# Nanobody mutants against a DUF6504 domain-containing protein

Target, a DUF6504 domain-containing protein from Arsenicicoccus: MRRCEDTIEVRYELRQEGRPVQFIWRGRLYDVRSVVDHWRERRPWWREVPDTRSITPADLEEEVWRVEAAPGRSGSLGVYDLAVRGSRWQLVRLSD

Starting nanobody, numbered sequentially along the chain: QVQLQESGGGLVQPGGSLRLSCSASGSISSFILMGWYRQALGKQRELVANILSESSIYYIDSVKGRFTISRDNAKNMVYLQMNSLKPEDTAVYFCNAQPAARSIGEPSDEYWGQGTQVTVSS

The two are predicted to dock like this:
Amino acid sequence: MRRCEDTIEVRYELRQEGRPVQFIWRGRLYDVRSVVDHWRERRPWWREVPDTRSITPADLEEEVWRVEAAPGRSGSLGVYDLAVRGSRWQLVRLSD
Amino acid sequence: QVQLQESGGGLVQPGGSLRLSCSASGSISSFILMGWYRQALGKQRELVANILSESSIYYIDSVKGRFTISRDNAKNMVYLQMNSLKPEDTAVYFCNAQPAARSIGEPSDEYWGQGTQVTVSS
């Protein structure tokens, strides 16, 4: 899969622990067709950690959703890794 | 369920400005991506700009800094302010709307206006 660090907007199901349904990437709406996997990843701590003692391990983790999605009804299906931390989502890897 | 009507196209000299308007009516859901596409003669339709909210706006590189998309939810209007127009901006401009899907596996619907001609004279 190719790497990416693009900020995205994600619509998710209210009762499914934030399971993504749609996202907007580079101005196009992608419909999530299926969820392939769901796990947690650690951010590279040597790059992002401020010099504070209040940072917990959870502050360095993000939740990742691997989804199959397409832009519209006739668009090509691809695989997308959508990462979330707090309320912020990023597209971090893709294979389209 | 959503009906779109464009207005504001016309003929303008290079460097000129136009403001396109899109009126939306019908059932409008809470997660509608709206925007503008254009199609030049002999070319494929291409995205110009999309807006979900004031904090979620996208432009293609060729129009950044010249075009501004905005939205008035109270009036169900989307606008495209086009400044510093160039001959290569000549096209039919289409309003587009995509409401929210209800669940995983349901593709969202897509609505189009009839288009409005923008011509930038040589």

All structures and binding outcomes here are computer predictions, not measurements.

1. What do S56W and Q98E do to the starting nanobody? S56 in CDR2 touches target E9, and Q98 in CDR3 rests against target L29. Prediction: the pair weakens binding, and the parent sequence stays. The mutant cannot be placed reliably on the target, so its contacts are unknown. Added bulk near E9 or a charge beside nonpolar L29 could be responsible.

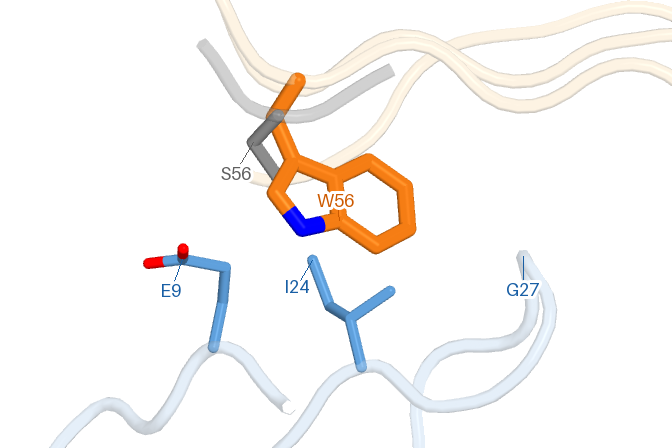
S56W near target E9, I24 and G27, with the old side chain gray, the new one orange and target residues blue. Here and below, any dashes link polar atoms that lie close in one sampled model; the text goes by what most predictions agree on, which may be fewer bonds.

2. How does a mutant with F31W, Y58L and D109G fare? F31 in CDR1 lies against target R11, Y58 in CDR2 covers target R26 and G27, and D109 in CDR3 forms a salt bridge with target R73. Prediction: it binds worse and is dropped. No dependable binding position emerges. Glycine cannot make the salt bridge, but either change to an aromatic residue may also matter.

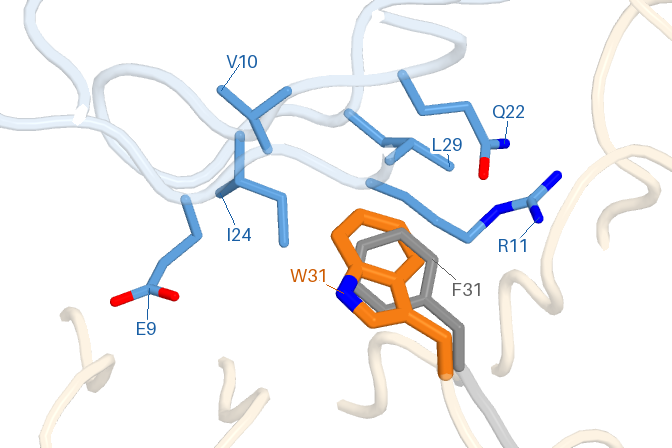
F31W with target E9, V10, R11, Q22, I24 and L29.

3. What about L33F with Y58H? L33 in CDR1 meets the nonpolar target residues I24 and L29, while Y58 lies over the target's R26–G27 loop. Prediction: affinity falls, so the parent sequence is kept. The mutant's placement is again uncertain. Phenylalanine may crowd the patch, or histidine may cover the loop less well.

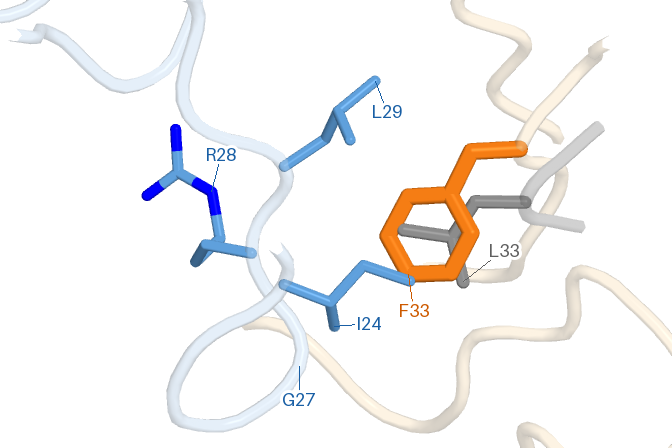
L33F with target I24, G27, R28 and L29.

4. What follows from I32Y, A101V and I104V? I32 in CDR1 has no steady target contact. In CDR3, A101 touches target Q22 and makes backbone hydrogen bonds to R11 and Q22, while I104 meets target R19, V21 and V32. Prediction: binding strengthens, and this mutant becomes the parent sequence. Y32 spans target R11, I24 and L29, while binder F31 loses R11. V101 keeps the same contacts, and V104 adds target S34. The ring's broad coverage plausibly helps, though no replacement is isolated here.

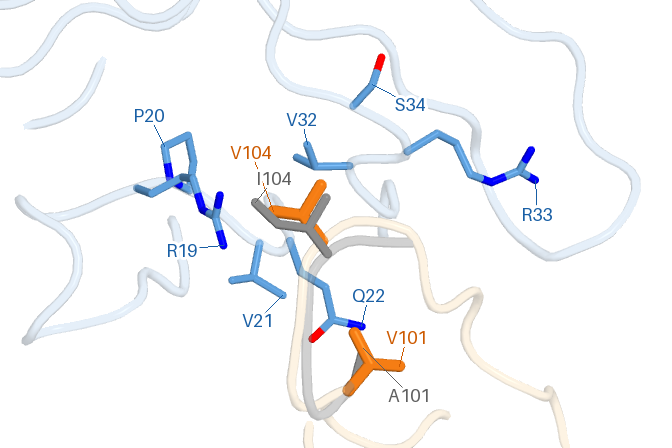
I104V and A101V with target R19, P20, V21, Q22, V32, R33 and S34.

5. What does G105A do? This CDR3 glycine forms a backbone-to-backbone hydrogen bond with V32, in a target strand. Prediction: the replacement is very harmful and is rejected. The mutant has no reliable placement. The close backbone approach may leave no room for a methyl group, or may need a conformation that favors glycine.

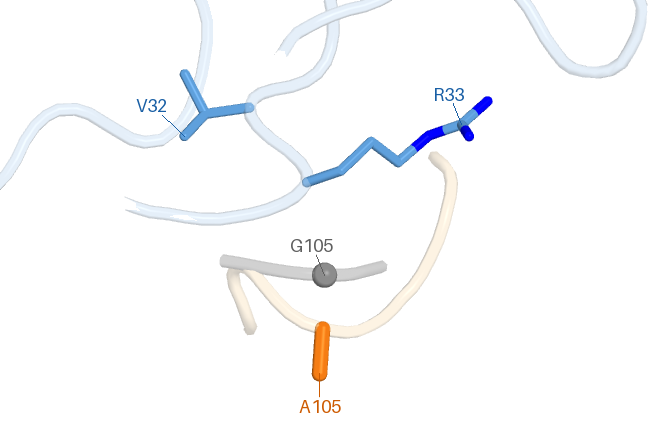
G105A with target V32 and R33.

6. How do Y32E, S56H and A100T act together? Y32 covers target R11, I24 and L29, S56 now only grazes target E9, and A100 in CDR3 touches target R11. Prediction: the mutant is a much weaker binder and is discarded. E32 forms a salt bridge with R11, and H56 rests against E9. However, position 32 loses I24 and L29, T100 has no steady contact, binder L33 loses I24, and binder L52 loses E9. One charge pair apparently cannot make up for so much lost packing.

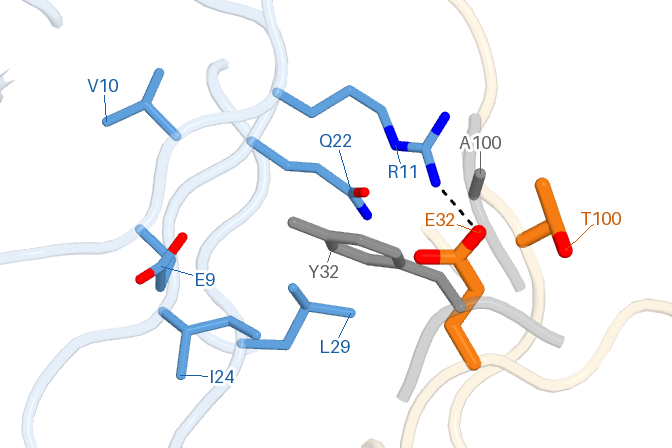
Y32E and A100T with target E9, V10, R11, Q22, I24 and L29.

7. What is the effect of L52M, Q98W and A100E? L52 in CDR2 contacts target E9 and I24, Q98 meets target L29, and A100 meets target R11. Prediction: binding weakens, leaving the parent sequence in place. All these contacts persist, and W98 also reaches target G72, so the contacts do not explain the decline.

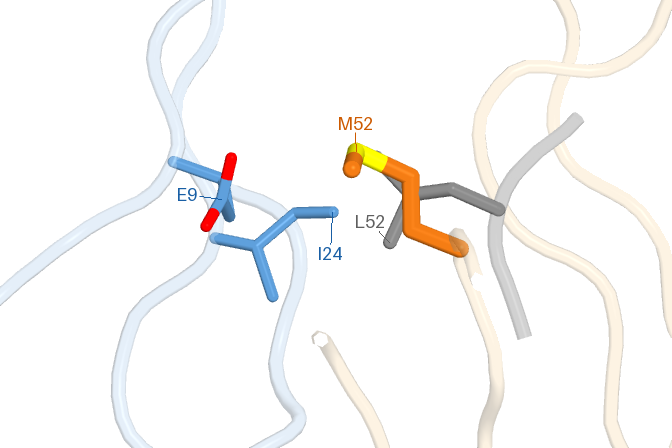
L52M with target E9 and I24.

8. What happens with P99D and R102A in CDR3? The backbone of P99 hydrogen-bonds to target Q22, and R102 only brushes target R11, E13 and V21. Prediction: affinity rises, and both replacements enter the parent sequence. The contacts are essentially unchanged. Both make the loop more negative, which may suit the arginine-rich target surface, but their contributions are not separated.

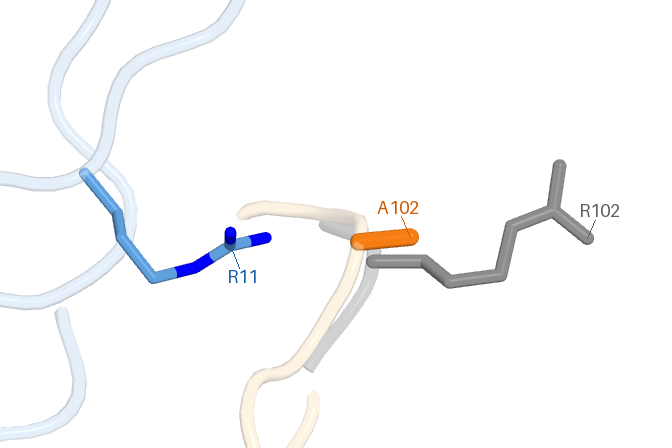
R102A with target R11.

9. What if Y32I and D99P restore two starting residues? Y32 lies across target R11, I24 and L29, and D99 has a backbone hydrogen bond to target Q22. Prediction: the mutant binds worse and is set aside. P99 retains the hydrogen bond, but I32 reaches only L29. Reduced coverage is a likely cause, and the lost negative charge may contribute.

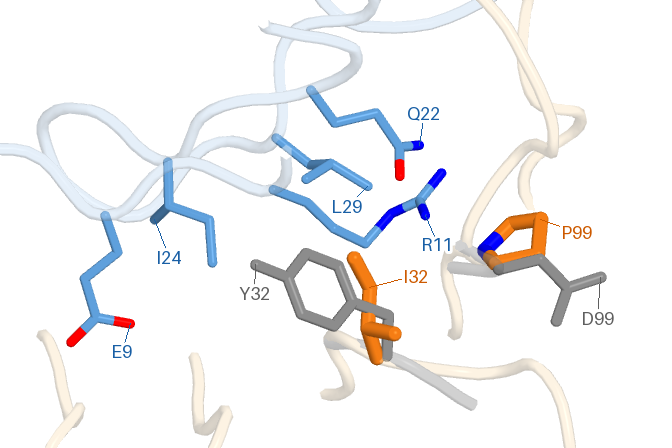
Y32I and D99P with target E9, R11, Q22, I24 and L29.

10. How does the combination Y32L, Q98N and S103R perform? Y32 contacts target R11, I24 and L29, Q98 shares L29, and S103 in CDR3 skims target E13 and V21. Prediction: it is harmful and is not carried forward. L32 keeps R11 and L29 but misses I24, while N98 and R103 preserve the earlier contacts. That makes position 32 the main suspect.

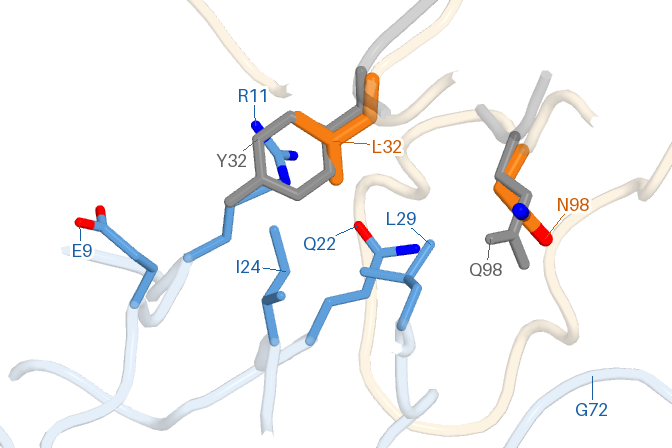
Y32L and Q98N with target E9, R11, Q22, I24, L29 and G72.

11. What do Y32I, S55T and A102R change? Y32 spans target R11, I24 and L29, S55 in CDR2 has no steady contact, and A102 grazes target R11, E13 and V21. Prediction: affinity drops, and the parent sequence stands. I32 touches only L29, binder L33 loses I24, and neither T55 nor R102 gains a contact. Poorer coverage probably matters, perhaps along with the restored positive charge.

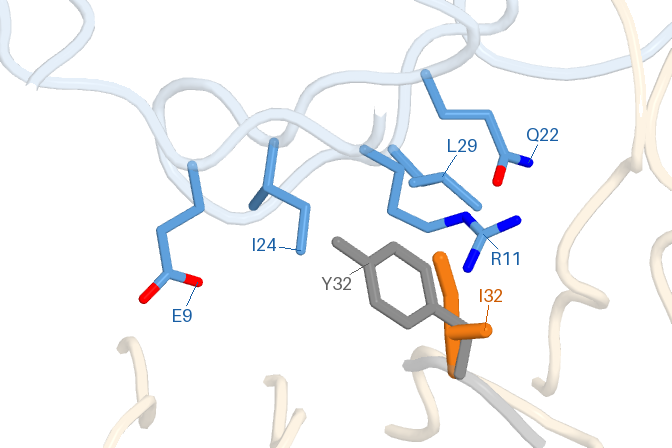
Y32I with target E9, R11, Q22, I24 and L29.

12. What does L52I do alone? L52 sits against target E9 and I24. Prediction: it is harmless but offers no gain, so leucine stays. I52 keeps I24 and loses E9, suggesting that this contact with E9 counts for little.

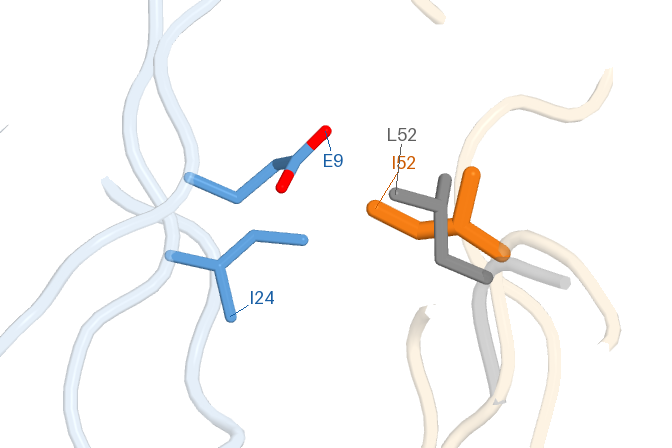
L52I with target E9 and I24.

13. How does S53T affect binding? S53 in CDR2 makes no lasting contact with the target. Prediction: affinity is about the same, and serine is retained. T53 makes none either, which probably explains why the extra methyl group is tolerated.

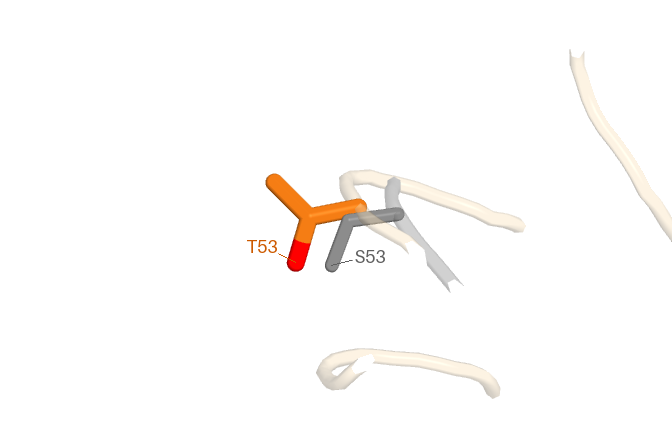
S53T, with no target residue close enough to be drawn.

14. What does Y32L do by itself? The tyrosine covers target R11, I24 and L29. Prediction: it weakens binding, so tyrosine remains. L32 meets R11 and L29 but not I24. This single replacement shows that position 32 matters in the model, probably because the larger ring covers both the arginine and the nonpolar pair.

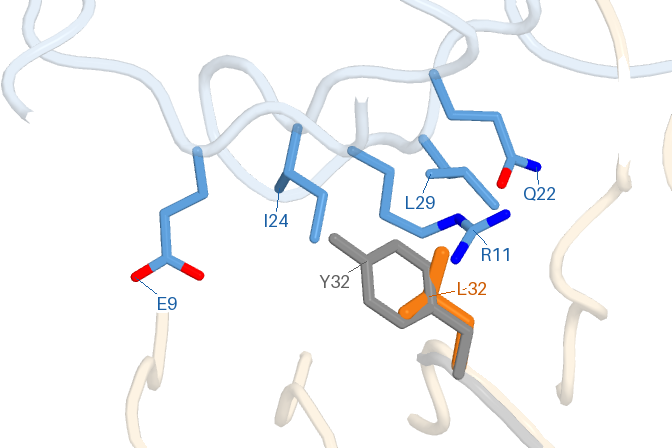
Y32L with target E9, R11, Q22, I24 and L29.

15. What comes of P107I? In the parent sequence, this CDR3 proline makes only slight contact with target D31. Prediction: the replacement is helpful and gives the new parent sequence. I107 settles against target R33 and R73. An uncharged, branched side chain probably suits the hydrocarbon stems of these arginines, adding contact without repelling their positive tips.

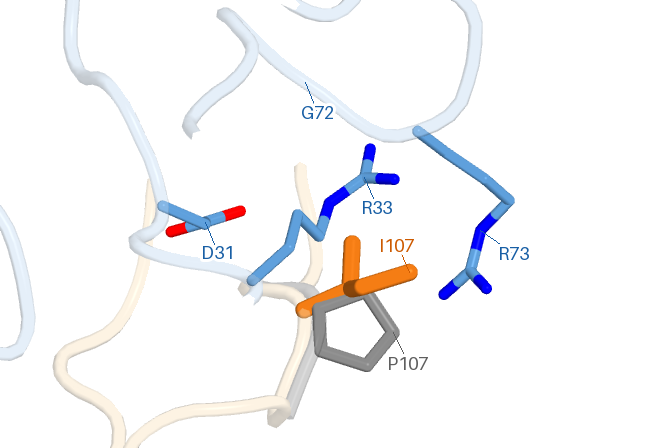
P107I with target D31, R33, G72 and R73.

16. What does S103R do on its own? S103 brushes target E13 and V21. Prediction: binding hardly changes, and the replacement is not adopted. R103 stays just as peripheral, with no salt bridge to E13, and binder S56 loses target E9. A nearby opposite charge seems to offer little unless the two actually pair.

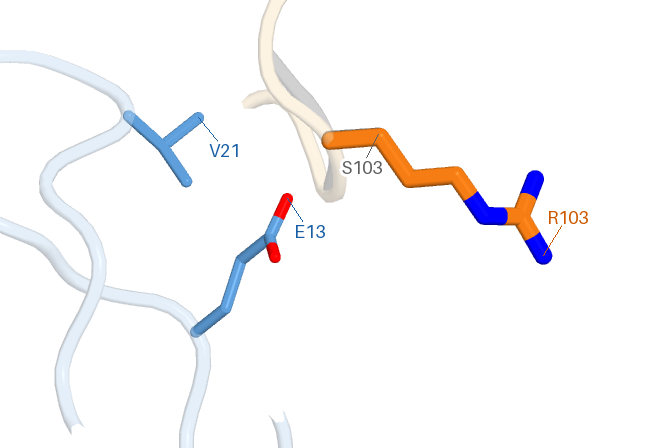
S103R with target E13 and V21.

17. What if Q98N accompanies S103R? Q98 touches target L29, and S103 skims target E13 and V21. Prediction: the pair is neutral, so the parent sequence is unchanged. Both positions keep their contacts, binder L33 gains L29, and binder V101 gains V21. This tolerance supports Y32L as the main problem in mutant 10.

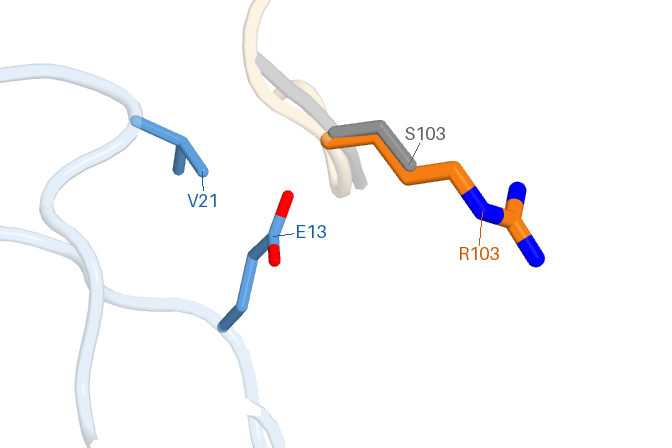
S103R in this double mutant, with target E13 and V21.

18. How do L52I, I57A and S103R combine? L52 meets target E9 and I24, I57 in CDR2 has no steady contact, and S103 grazes target E13 and V21. Prediction: affinity stays about level, and none is kept. Contacts at all three positions are unchanged, although binder S56 loses E9. These sites appear to allow some variation.

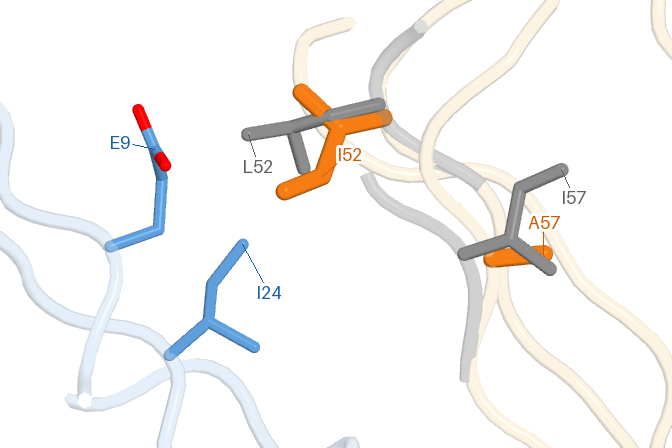
L52I and I57A with target E9 and I24.

19. What results from D99Q, V101A and I107R? D99 makes a backbone hydrogen bond to target Q22. V101 touches Q22 and bonds through its backbone to target R11 and Q22, while I107 lies against target R33 and R73. Prediction: the mutant is a weaker binder and is dropped. Q99 loses its hydrogen bond, and A101 keeps its contacts. R107 still touches both arginines and hydrogen-bonds to the R73 backbone, but puts positive charge near R33. Binder S56 also loses E9. Repulsion and the lost bond are both plausible causes.

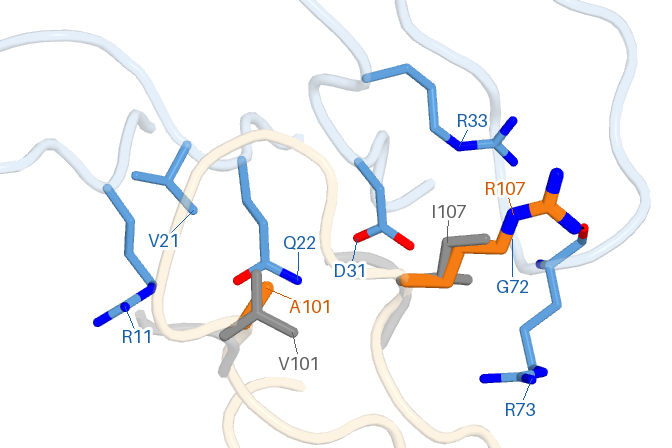
I107R and V101A with target R11, V21, Q22, D31, R33, G72 and R73.

The best design overall is mutant 15, which carries I32Y, P99D, A101V, R102A, I104V and P107I. It is predicted to bind far better than the starting nanobody, with a confidently modelled interface.

Final sequence: QVQLQESGGGLVQPGGSLRLSCSASGSISSFYLMGWYRQALGKQRELVANILSESSIYYIDSVKGRFTISRDNAKNMVYLQMNSLKPEDTAVYFCNAQDAVASVGEISDEYWGQGTQVTVSS

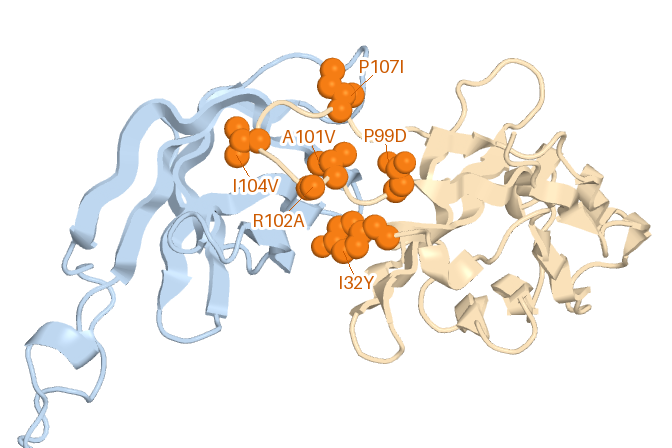
The final complex, with the target pale blue, the binder pale orange and side chains that differ from the start shown as orange spheres.

What does this target want from a binder? The predictions favor tyrosine at binder position 32, covering target R11, I24 and L29, and an uncharged, nonpolar side chain such as isoleucine at 107, against target R33 and R73. They favor glycine at 105, where the backbone pairs with target V32. These three preferences each rest on a single replacement.

The rest of the modelled CDR3 interface combines backbone hydrogen bonds from D99, V101 and V104 to target Q22, R11 and E13 with a small A100 beside R11 and a nonpolar V104 against target V21, V32 and V35. Binder S108 hydrogen-bonds to target D31, and D109 pairs with target R73. Elsewhere, binder L33 and L52 cover target I24, while L47, N50 and Y58 meet the target's R26–G27 loop. These contacts seem worth preserving, though most are not tested individually.

The predictions argue against trading the ring at 32 for an aliphatic or acidic side chain, and against even a methyl group at 105. Less certainly, they discourage added bulk at 33, 98 or 100 and positive charge at 102 or 107. Modest changes at 52, 53, 57 and 98, and arginine at 103, appear tolerated but bring no predicted gain.